# Shaping an antibody interface against a Rotaria kinesin light chain

The target was a kinesin light chain from Rotaria, or possibly one domain of it: MGEYSKALEYYEKDLDIMKKALPSTHPHLAMSYNNIGAVYNDMGEYSKALEYYEKDLDIMKEALPPAHPDLASSYSCIGKVHKNMGEYSKALPLLEKALSIRLKSLPSTHPHIKSVLNAIARVKEKF

The starting binder was an antibody Fv: VH: QVQLQESGAELVRPGASVKLSCKASGYTFTDKYMNWVKQRPGQGLEWIGNIKPANDNTNYNQKFKDKATLTVDKSSNTAYIQLSSPTSEDSAVYYCTREDGEDSYWGQGTTLTVSA VL: DIQLTQSPALMSASPGEKVTMTCSASSSITLDYWYQQKPRSSPKPWIYLVIQLLSGVPARFSGSGSGTSYSLTISSMEAEDAATYYCQQRREPFITFGGGTKLELK

Computed backbone of the complex, before any changes:
């Protein structure tokens, strides 16, 4: 738990500033939401992590083409939170979307492909 | 070290119930589903169903729901498939198989022949 | 239930030829396995989770695909590759196999 409250303090302050300066659909807001979501996920606060990651995804879906690597990262993050919550039927489609996008642009040995394959394997082991 | 040892070949008359076995070793029997797969001569693989020995949780392919009964004996680490009212359509090789991530282990297969 | 359709059902290749066979799913999945089966033998797991070659599988094999369309490729056919290949998926709780592609040496 060590430095999570400090990280949240900085990210939330940065988010407040950006909300005042940027349109609600701006990609930099999505980055801020993703950072906050990641901290909540590391804390085990999965409901809050999903709240912020879903805001990230909503902006990214509007701003990016369907095969964009950043969109794959958003799907992977949300899928992993659902996996951590034991919601495997919700996790699997999101992780599969992330894998599909990454396979089109990355070599099969890439760490991001290995990461999402590992997550899929862990979800499938629960069935 | 994982081994799945299936029972020997069976020749049965139509209608005579038959029970095939699969003895497992080299892993914790109760932790993983044991699957059963049918393969008729010259044909493909059909999943029959599975059973998790720890809690007897059992899932069946709907095609086999009224044909096959899956059970386990935890004291002997053995899985069973019982076939009711066999017909010539049940003549096949029956495999037991276990999947665990990258690992997919198969028994040697048991040939069942249902005579006319 | 998810159906897997393998194509072609039967093919032949000369030594050194590139071989590609396909597995199509009725809905979007992640393909769990490709199996290799030789006569009078149990199926052997060959490729795991679309792309991962299992231990002892020659590097001339590869897997690819996403969504509803998957392929197994042999970059250069060898005599020992003559076998029947099956694709398999696992979606909770059901397992489905494709119908198989029999690969013969020409």
């Amino acid at each position: 738990m060590g430095e999570y409250s400090k990280a949240l303090e900085y990210y939330e302050k940065d988010l407040d500033i950006m909300k005042k300066a940027l349109p609600s659909t701006h990609p930099h807001l999505a980055m801020s939401y993703n950072n906050i979501g990641a901290v909540y996920n590391d804390m085990g606060e999965y409901s809050k992590a999903l709240e912020y990651y879903e805001k990230d995804l909503d902006i990214m879906k509007e701003a990016l083409p369907p095969a964009h690597p950043d969109l794959a990262s958003s799907y992977s993050c949300i899928g992993k939170v659902h996996k951590n919550m034991g919601e495997y039927s919700k996790a699997l489609p999101l992780l599969e979307k992330a894998l599909s996008i990454r396979l089109k642009s990355l070599p099969s040995t890439h760490p991001h492909i290995k990461s999402v394959l590992n997550a899929i394997a862990r979800v499938k082991e629960k069935f | 070290q994982v081994q799945l040892q299936e029972s020997g070949a069976e020749l049965v008359r139509p209608g005579a119930s038959v029970k095939l076995s699969c003895k497992a070793s080299g892993y914790t029997f109760t932790d993983k589903y044991m699957n059963w797969v049918k393969q008729r001569p010259g044909q493909g693989l059909e999943w029959i169903g599975n059973i998790k020995p720890a809690n007897d949780n059992t899932n069946y392919n709907q095609k086999f729901k009224d044909k096959a009964t899956l059970t386990v004996d935890k004291s002997s680490n053995t899985a069973y498939i019982q076939l009711s009212s066999p017909t010539s359509e049940d003549s096949a090789v029956y495999y037991c198989t276990r999947e665990d991530g990258e690992d997919s282990y198969w028994g040697q297969g048991t040939t069942l022949t249902v005579s006319a | 239930d998810i159906q897997l359709t393998q194509s072609p059902a039967l093919m032949s290749a000369s030594p050194g030829e590139k071989v590609t066979m396909t597995c199509s799913a009725s809905s979007s999945i992640t393909l769990d396995y490709w199996y290799q089966q030789k006569p009078r033998s149990s199926p052997k797991p060959w490729i795991y989770l679309v792309i991962q070659l299992l231990s002892g599988v020659p590097a001339r094999f590869s897997g690819s695909g996403s969504g509803t369309s998957y392929s197994l490729t042999i970059s250069s056919m060898e005599a020992e590759d003559a076998a029947t290949y099956y694709c398999q998926q696992r979606r909770e709780p059901f397992i489905t196999f494709g119908g198989g592609t029999k690969l013969e040496l020409k």

The site was mostly helical, with hydrophobic target residues such as Leu103, Leu117 and Ala121 alongside the charged Glu96, Lys124 and Glu125. Target Ser108 and Phe127 lay in loops. Numbering is sequential along each chain, and "heavy-chain" and "light-chain" always refer to the antibody. All structures and outcomes came from computation and interface scoring, and none was measured experimentally.

## CDR-L2 and CDR-H3

The first step combined light-chain Leu49→Trp and Ile51→Met in CDR-L2 with Glu92→Ile in CDR-L3. Leu49 had rested on target Leu117 and Ala121, Ile51 on target Leu103, Ser108 and Leu117, and Glu92 on target Phe127. By the score, the variant was far inferior to the start. It could not be placed reliably on the target. Tryptophan may have been too bulky, but any of the mutations could have contributed.

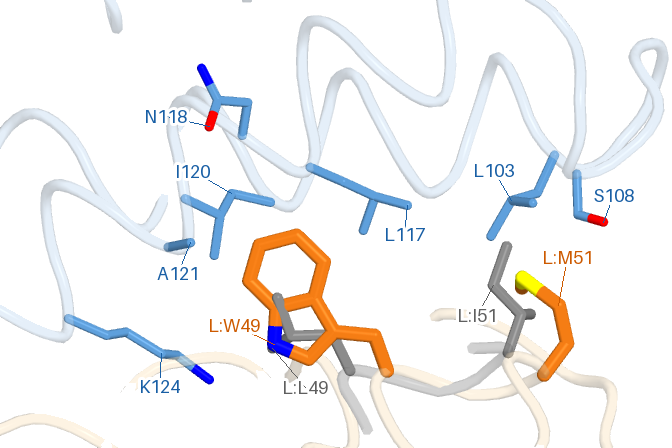
Light-chain Leu49→Trp and Ile51→Met, with old side chains gray, new ones orange, and target residues including Leu103, Leu117 and Ala121 blue. The close-ups each come from a single predicted structure, whose polar contacts are dashed; the text goes by what most predictions agree on, which may be fewer bonds.

Heavy-chain Gly101→Asn added a side chain in CDR-H3, where glycine had only grazed target Glu125. The score was essentially unchanged, and the starting design was retained. Asparagine lay against Glu125, a contact that apparently added little.

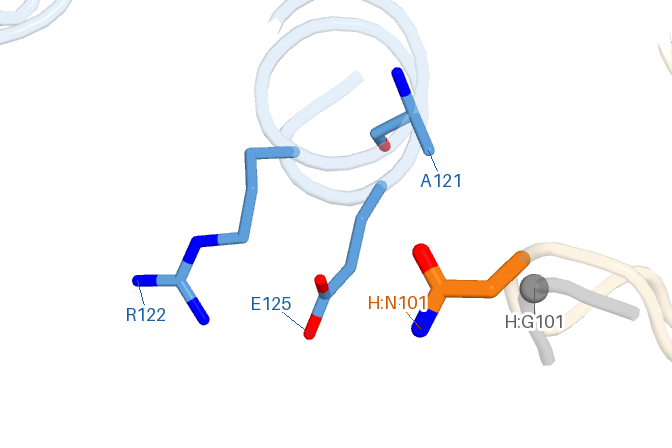
Heavy-chain Gly101→Asn beside target Ala121, Arg122 and Glu125.

Light-chain Leu49→Ala shortened the side chain touching target Leu117 and Ala121. This mutation proved far inferior to the start. No dependable binding arrangement emerged, suggesting that leucine's reach onto this hydrophobic surface helped anchor the antibody.

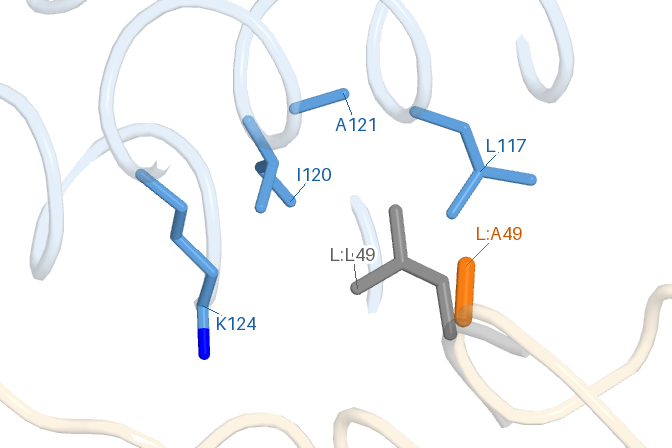
Light-chain Leu49→Ala, overlaid on the earlier pose, with target Leu117, Ile120, Ala121 and Lys124.

## CDR-L1 and the surface around target Leu103

Light-chain Thr30→Ser altered a CDR-L1 residue that lay against target Glu96, hydrogen-bonded to it, and made backbone hydrogen bonds to target Glu96 and Lys124. The result was superior by the score and became the best design so far. Serine kept those interactions, while light-chain Leu49 gained target Ile120 and Lys124 as neighbors and heavy-chain Tyr33 reached target Phe127. Removing threonine's branching methyl group may have let nearby loops settle differently.

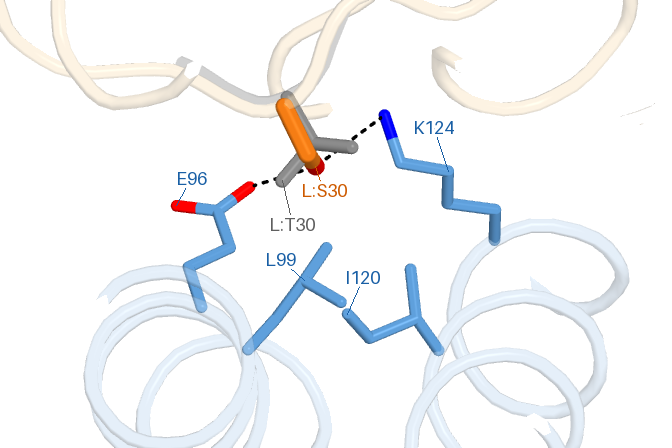
Light-chain Thr30→Ser among target Glu96, Leu99, Ile120 and Lys124.

The next step paired heavy-chain Asp100→Ser, in CDR-H3 near the similarly charged target Glu125, with light-chain Ile51→Phe, which faced target Leu103, Ser108 and Leu117. The pair scored as superior and was carried forward. Ser100 made no lasting contact, Phe51 kept isoleucine's partners, and light-chain Gln52 left target Leu117. An aromatic ring plausibly covered this largely nonpolar patch better, although the two effects were not separated.

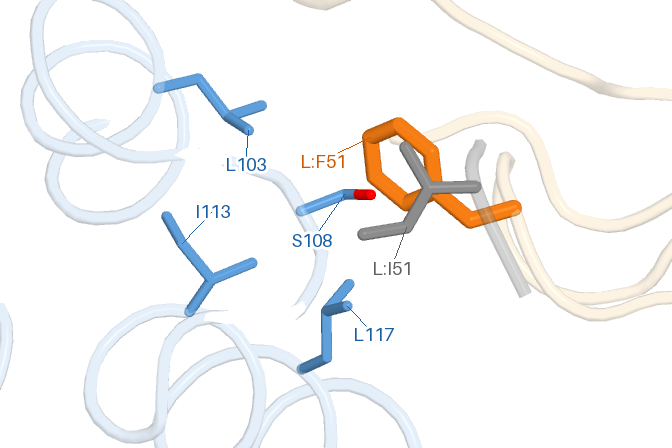
Light-chain Ile51→Phe with target Leu103, Ser108, Ile113 and Leu117.

## The loops around target Phe127

Heavy-chain Asp31→Ser and Tyr33→Arg in CDR-H1 accompanied light-chain Pro93→Ile in CDR-L3. Of the old residues, only Tyr33 had steadily touched the target, at Phe127. The score rated this design superior, and all three mutations were kept. Arg33 hydrogen-bonded to the backbone of target Phe127, Ile93 packed against that residue, and Ser31 made no steady contact. The new interactions may have outweighed the packing lost between light-chain Leu49 and target Lys124, and between light-chain Arg91 and target Leu92.

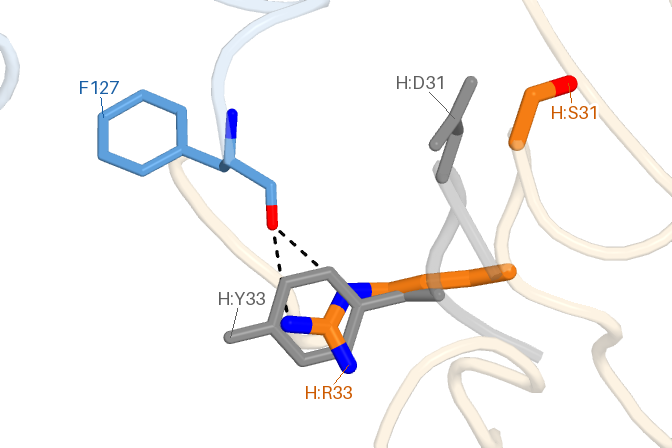
Heavy-chain Tyr33→Arg and Asp31→Ser, shown with target Phe127.

Heavy-chain Arg33→Tyr, at the residue bonded to target Phe127, was then combined with light-chain Ile29→Lys, at a CDR-L1 residue that had brushed target Glu96. The variant was far inferior to the best design so far, and its placement was uncertain. Because earlier designs had tolerated Tyr33, the likelier cause was Lys29, whose charge may have disturbed the loop's own packing.

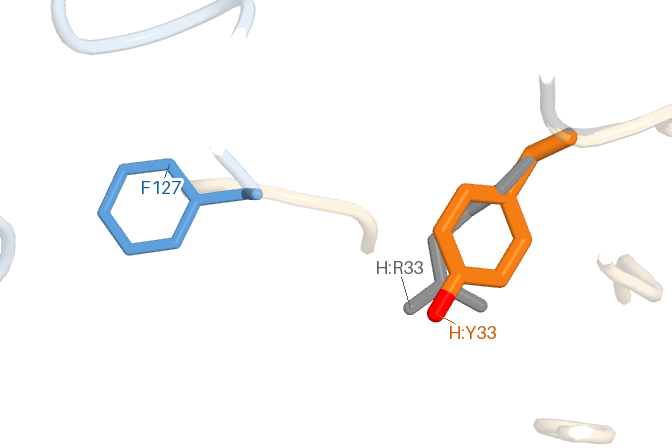
Heavy-chain Arg33→Tyr, superimposed on the earlier pose, near target Phe127.

Another step joined heavy-chain Arg33→Tyr to light-chain Ile93→Asn, changing two partners of target Phe127. It scored about level with the best design so far and was not adopted. Tyr33 scarcely reached Phe127, but Asn93 still packed there. Light-chain Leu49 and Arg91 regained their packing against target Lys124 and Leu92, respectively, perhaps offsetting the lost hydrogen bond.

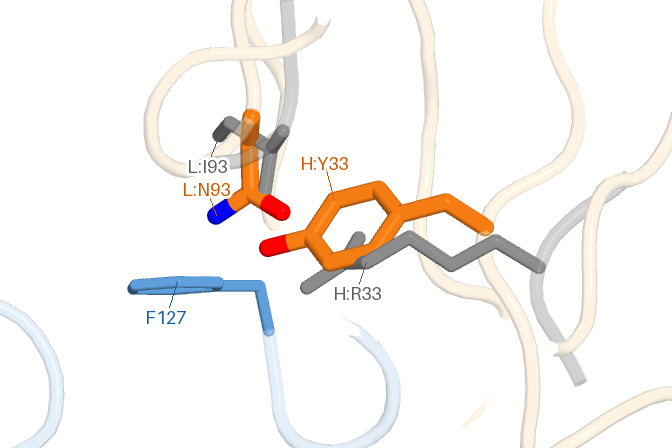
Light-chain Ile93→Asn and heavy-chain Arg33→Tyr around target Phe127.

## The helical face from target Glu96 to Lys124

Heavy-chain Ser100→Asp came together with light-chain Ser30→Leu. Ser100 had been in marginal contact with target Glu125, whereas Ser30 had hydrogen-bonded to target Glu96 and Lys124. Superior by the score, this became the best design so far. Leu30 gave up the hydrogen bonds and nestled against target Glu96, Leu99 and Ile120. Light-chain Tyr48 and Leu49 gained contact with target Ala121 and Lys124, respectively, while light-chain Arg91 lost its salt bridge to target Glu96. Since heavy-chain Asp100 and Glu102 now placed negative charge near target Glu125, the added nonpolar packing seemed the likelier source of the gain.

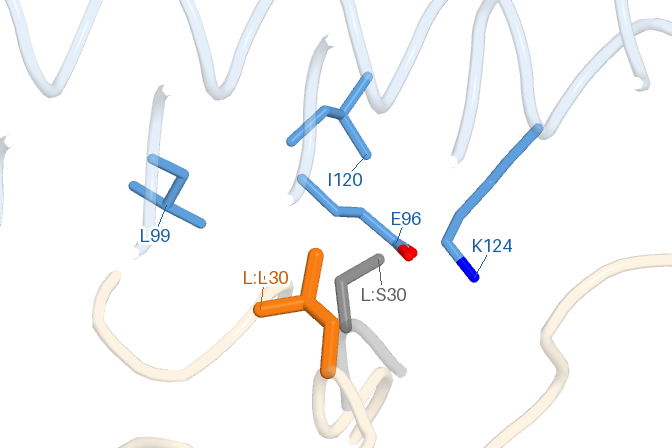
Light-chain Ser30→Leu facing target Glu96, Leu99, Ile120 and Lys124.

Light-chain Phe51→Tyr and Arg90→Tyr followed. Phe51 had covered target Leu103, Ser108 and Leu117, and Arg90 in CDR-L3 had formed hydrogen bonds with target Lys124. The score placed the variant far below the best design so far. Tyr51 lost Leu103, and Tyr90 kept its own backbone hydrogen bond but lost the one to the backbone of Lys124. Light-chain Arg91 also lost its bond to that lysine. A hydroxyl on a nonpolar patch, a disrupted hydrogen-bond network, or both could have been responsible.

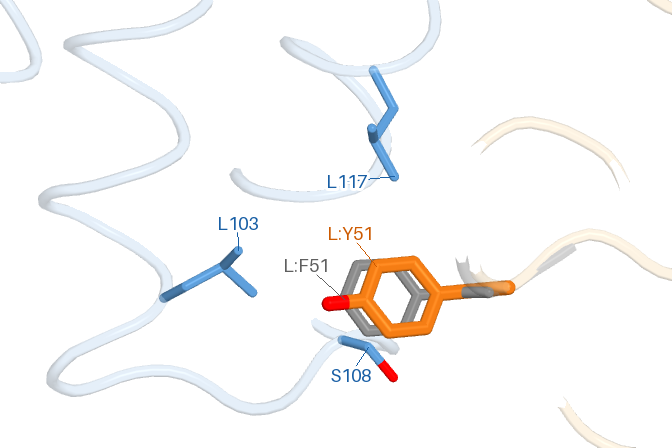
Light-chain Phe51→Tyr beside target Leu103, Ser108 and Leu117.

Heavy-chain Arg33→Tyr and light-chain Leu30→Thr replaced, respectively, the residue bonded to target Phe127 and the one spanning target Glu96, Leu99 and Ile120. The outcome was inferior by the score. Threonine restored hydrogen bonds, and the salt bridge of light-chain Arg91 returned. However, Thr30 missed Leu99, light-chain Tyr48 and Leu49 left target Ala121, and Tyr33 only skimmed Phe127. The recovered polar contacts apparently did not repay these losses.

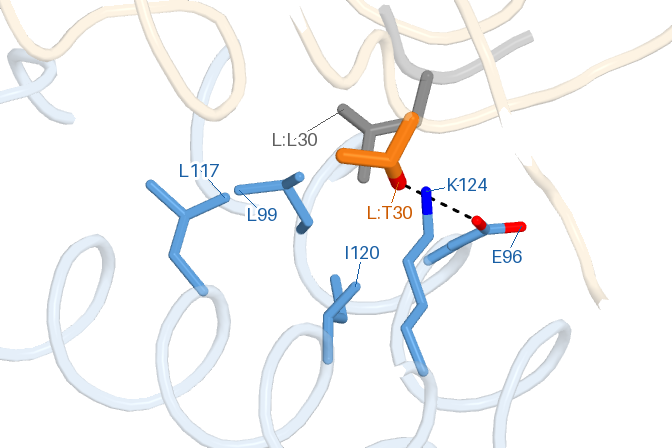
Light-chain Leu30→Thr with target Glu96, Leu99, Leu117, Ile120 and Lys124.

## CDR-H3, CDR-L3 and their neighbors

Heavy-chain Gly101→Gln and Glu102→Asp, both near target Glu125, were combined with light-chain Tyr48→Asp, at a framework position resting on target Ala121. This design was far inferior to the best so far. The antibody shifted, with Gln101 touching Ala121 and hydrogen-bonding to the backbone of target Leu117. Neither aspartate held a contact, and light-chain Leu30 and Leu49 lost target Ile120 and Ala121, respectively. The new contacts probably came at the expense of better hydrophobic ones.

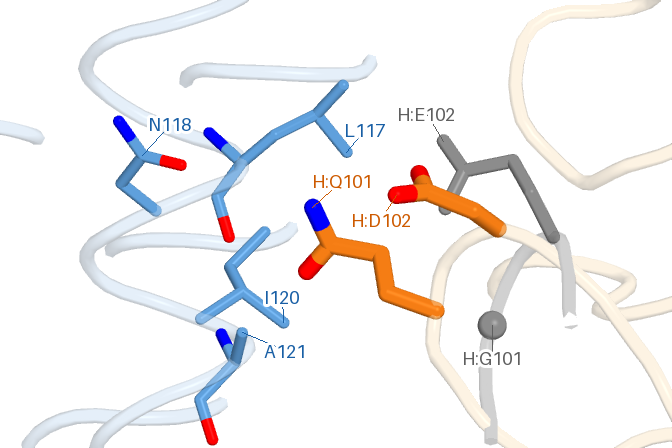
Heavy-chain Gly101→Gln and Glu102→Asp, with the old binder overlaid on the new pose, near target Leu117, Asn118, Ile120 and Ala121.

Light-chain Tyr48→Leu and Arg91→Val changed the ring on target Ala121 and a CDR-L3 residue whose backbone bonded to target Lys124. By the score, the pair was far inferior. Neither replacement engaged the target steadily, and light-chain Phe51 lost target Leu117. Leucine may have lacked the reach, and branched valine may have altered the loop.

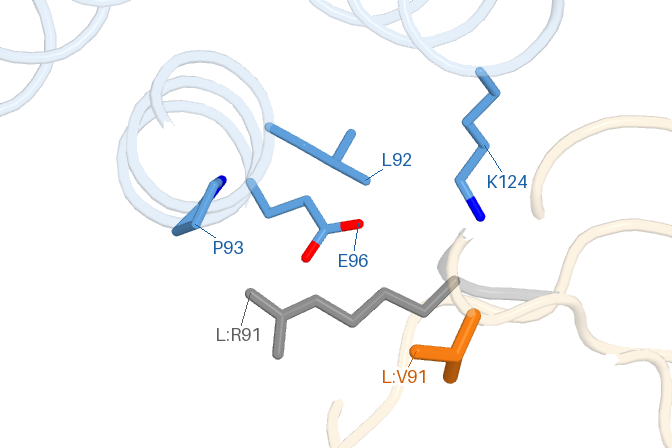
Light-chain Arg91→Val with target Leu92, Pro93, Glu96 and Lys124.

Heavy-chain Arg33→Pro was made with light-chain Leu30→Thr and Phe51→Leu. The old residues had contacted target Phe127, the Leu99 patch and the Leu103 patch, respectively. The combination scored as inferior. Pro33 had no stable contact, Thr30 traded Leu99 and Ile120 on the target for hydrogen bonds, and Leu51 fell short of Leu103. Reduced hydrophobic coverage was a plausible explanation, though no mutation was isolated.

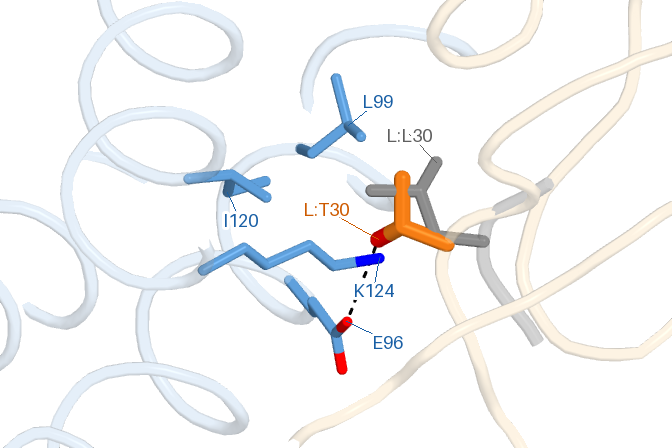
Light-chain Leu30→Thr beside target Glu96, Leu99, Ile120 and Lys124.

Heavy-chain Asp100→Lys reversed a negative charge close to target Glu125. The score hardly moved, so aspartate stayed. Lysine lay against Glu125 without forming a salt bridge, suggesting that charge at this position mattered little.

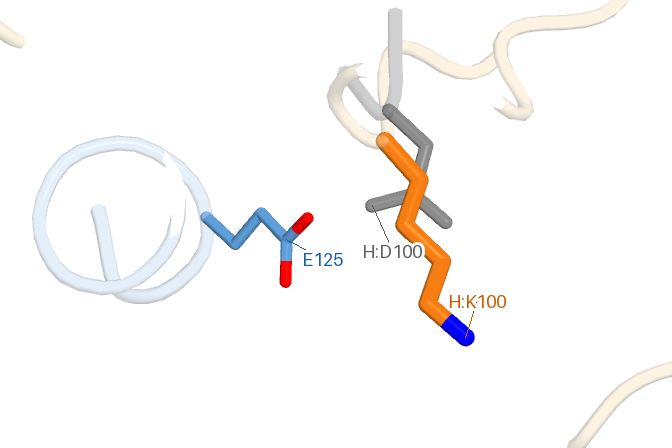
Heavy-chain Asp100→Lys next to target Glu125.

Light-chain Arg91→Tyr exchanged a residue whose backbone had hydrogen-bonded to target Lys124. The mutant was inferior to the best design so far. Tyrosine made no persistent contact, so even this backbone interaction appeared to depend on the side chain, perhaps through its effect on loop position.

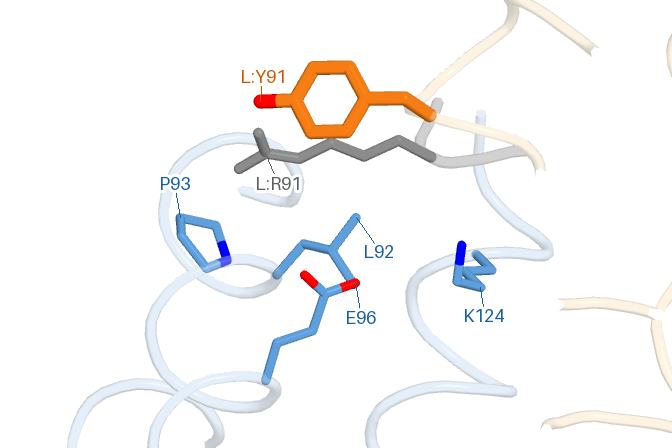
Light-chain Arg91→Tyr near target Leu92, Pro93, Glu96 and Lys124.

## The whole interface

The best design overall came from the ninth step: VH: QVQLQESGAELVRPGASVKLSCKASGYTFTSKRMNWVKQRPGQGLEWIGNIKPANDNTNYNQKFKDKATLTVDKSSNTAYIQLSSPTSEDSAVYYCTREDGEDSYWGQGTTLTVSA VL: DIQLTQSPALMSASPGEKVTMTCSASSSILLDYWYQQKPRSSPKPWIYLVFQLLSGVPARFSGSGSGTSYSLTISSMEAEDAATYYCQQRREIFITFGGGTKLELK

It carried heavy-chain Asp31→Ser and Tyr33→Arg with light-chain Thr30→Leu, Ile51→Phe and Pro93→Ile. It was far superior to the start by the score, and its interface was predicted with confidence.

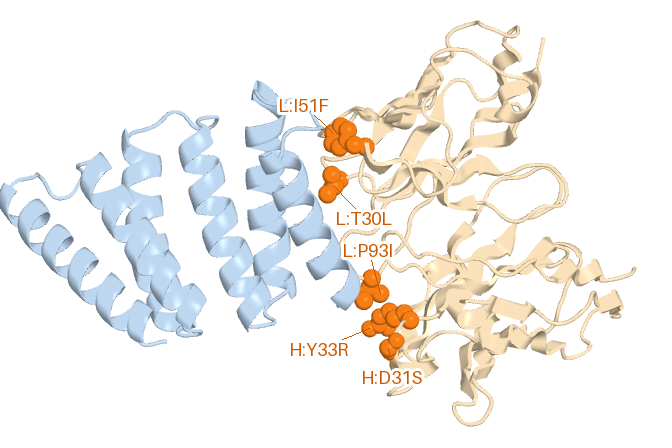
The final complex, with the target pale blue, the binder pale orange, and side chains that differ from the start as orange spheres.

The predictions favored an interface carried mainly by light-chain residues with well-fitted hydrophobic side chains: Leu30 on target Leu99 and Ile120, Leu49 on target Leu117 and Ala121, Phe51 reaching target Leu103, and Tyr48 on target Ala121. Around target Lys124, they favored a salt bridge from light-chain Asp32 and hydrogen bonds from light-chain Arg90 and Arg91. Target Phe127 was met by heavy-chain Arg33 and light-chain Glu92 and Ile93, although it accepted another combination. Single changes at heavy-chain positions 100 and 101 made little difference.

The clearest changes to avoid were shrinking light-chain Leu49 to alanine and replacing light-chain Arg91 with tyrosine. With less certainty, because the mutations came in groups, the predictions also disfavored lysine at light-chain position 29, smaller residues at 48, tryptophan at 49, tyrosine at 90, and side chains at 30 or 51 that gave up contact with the target's leucines.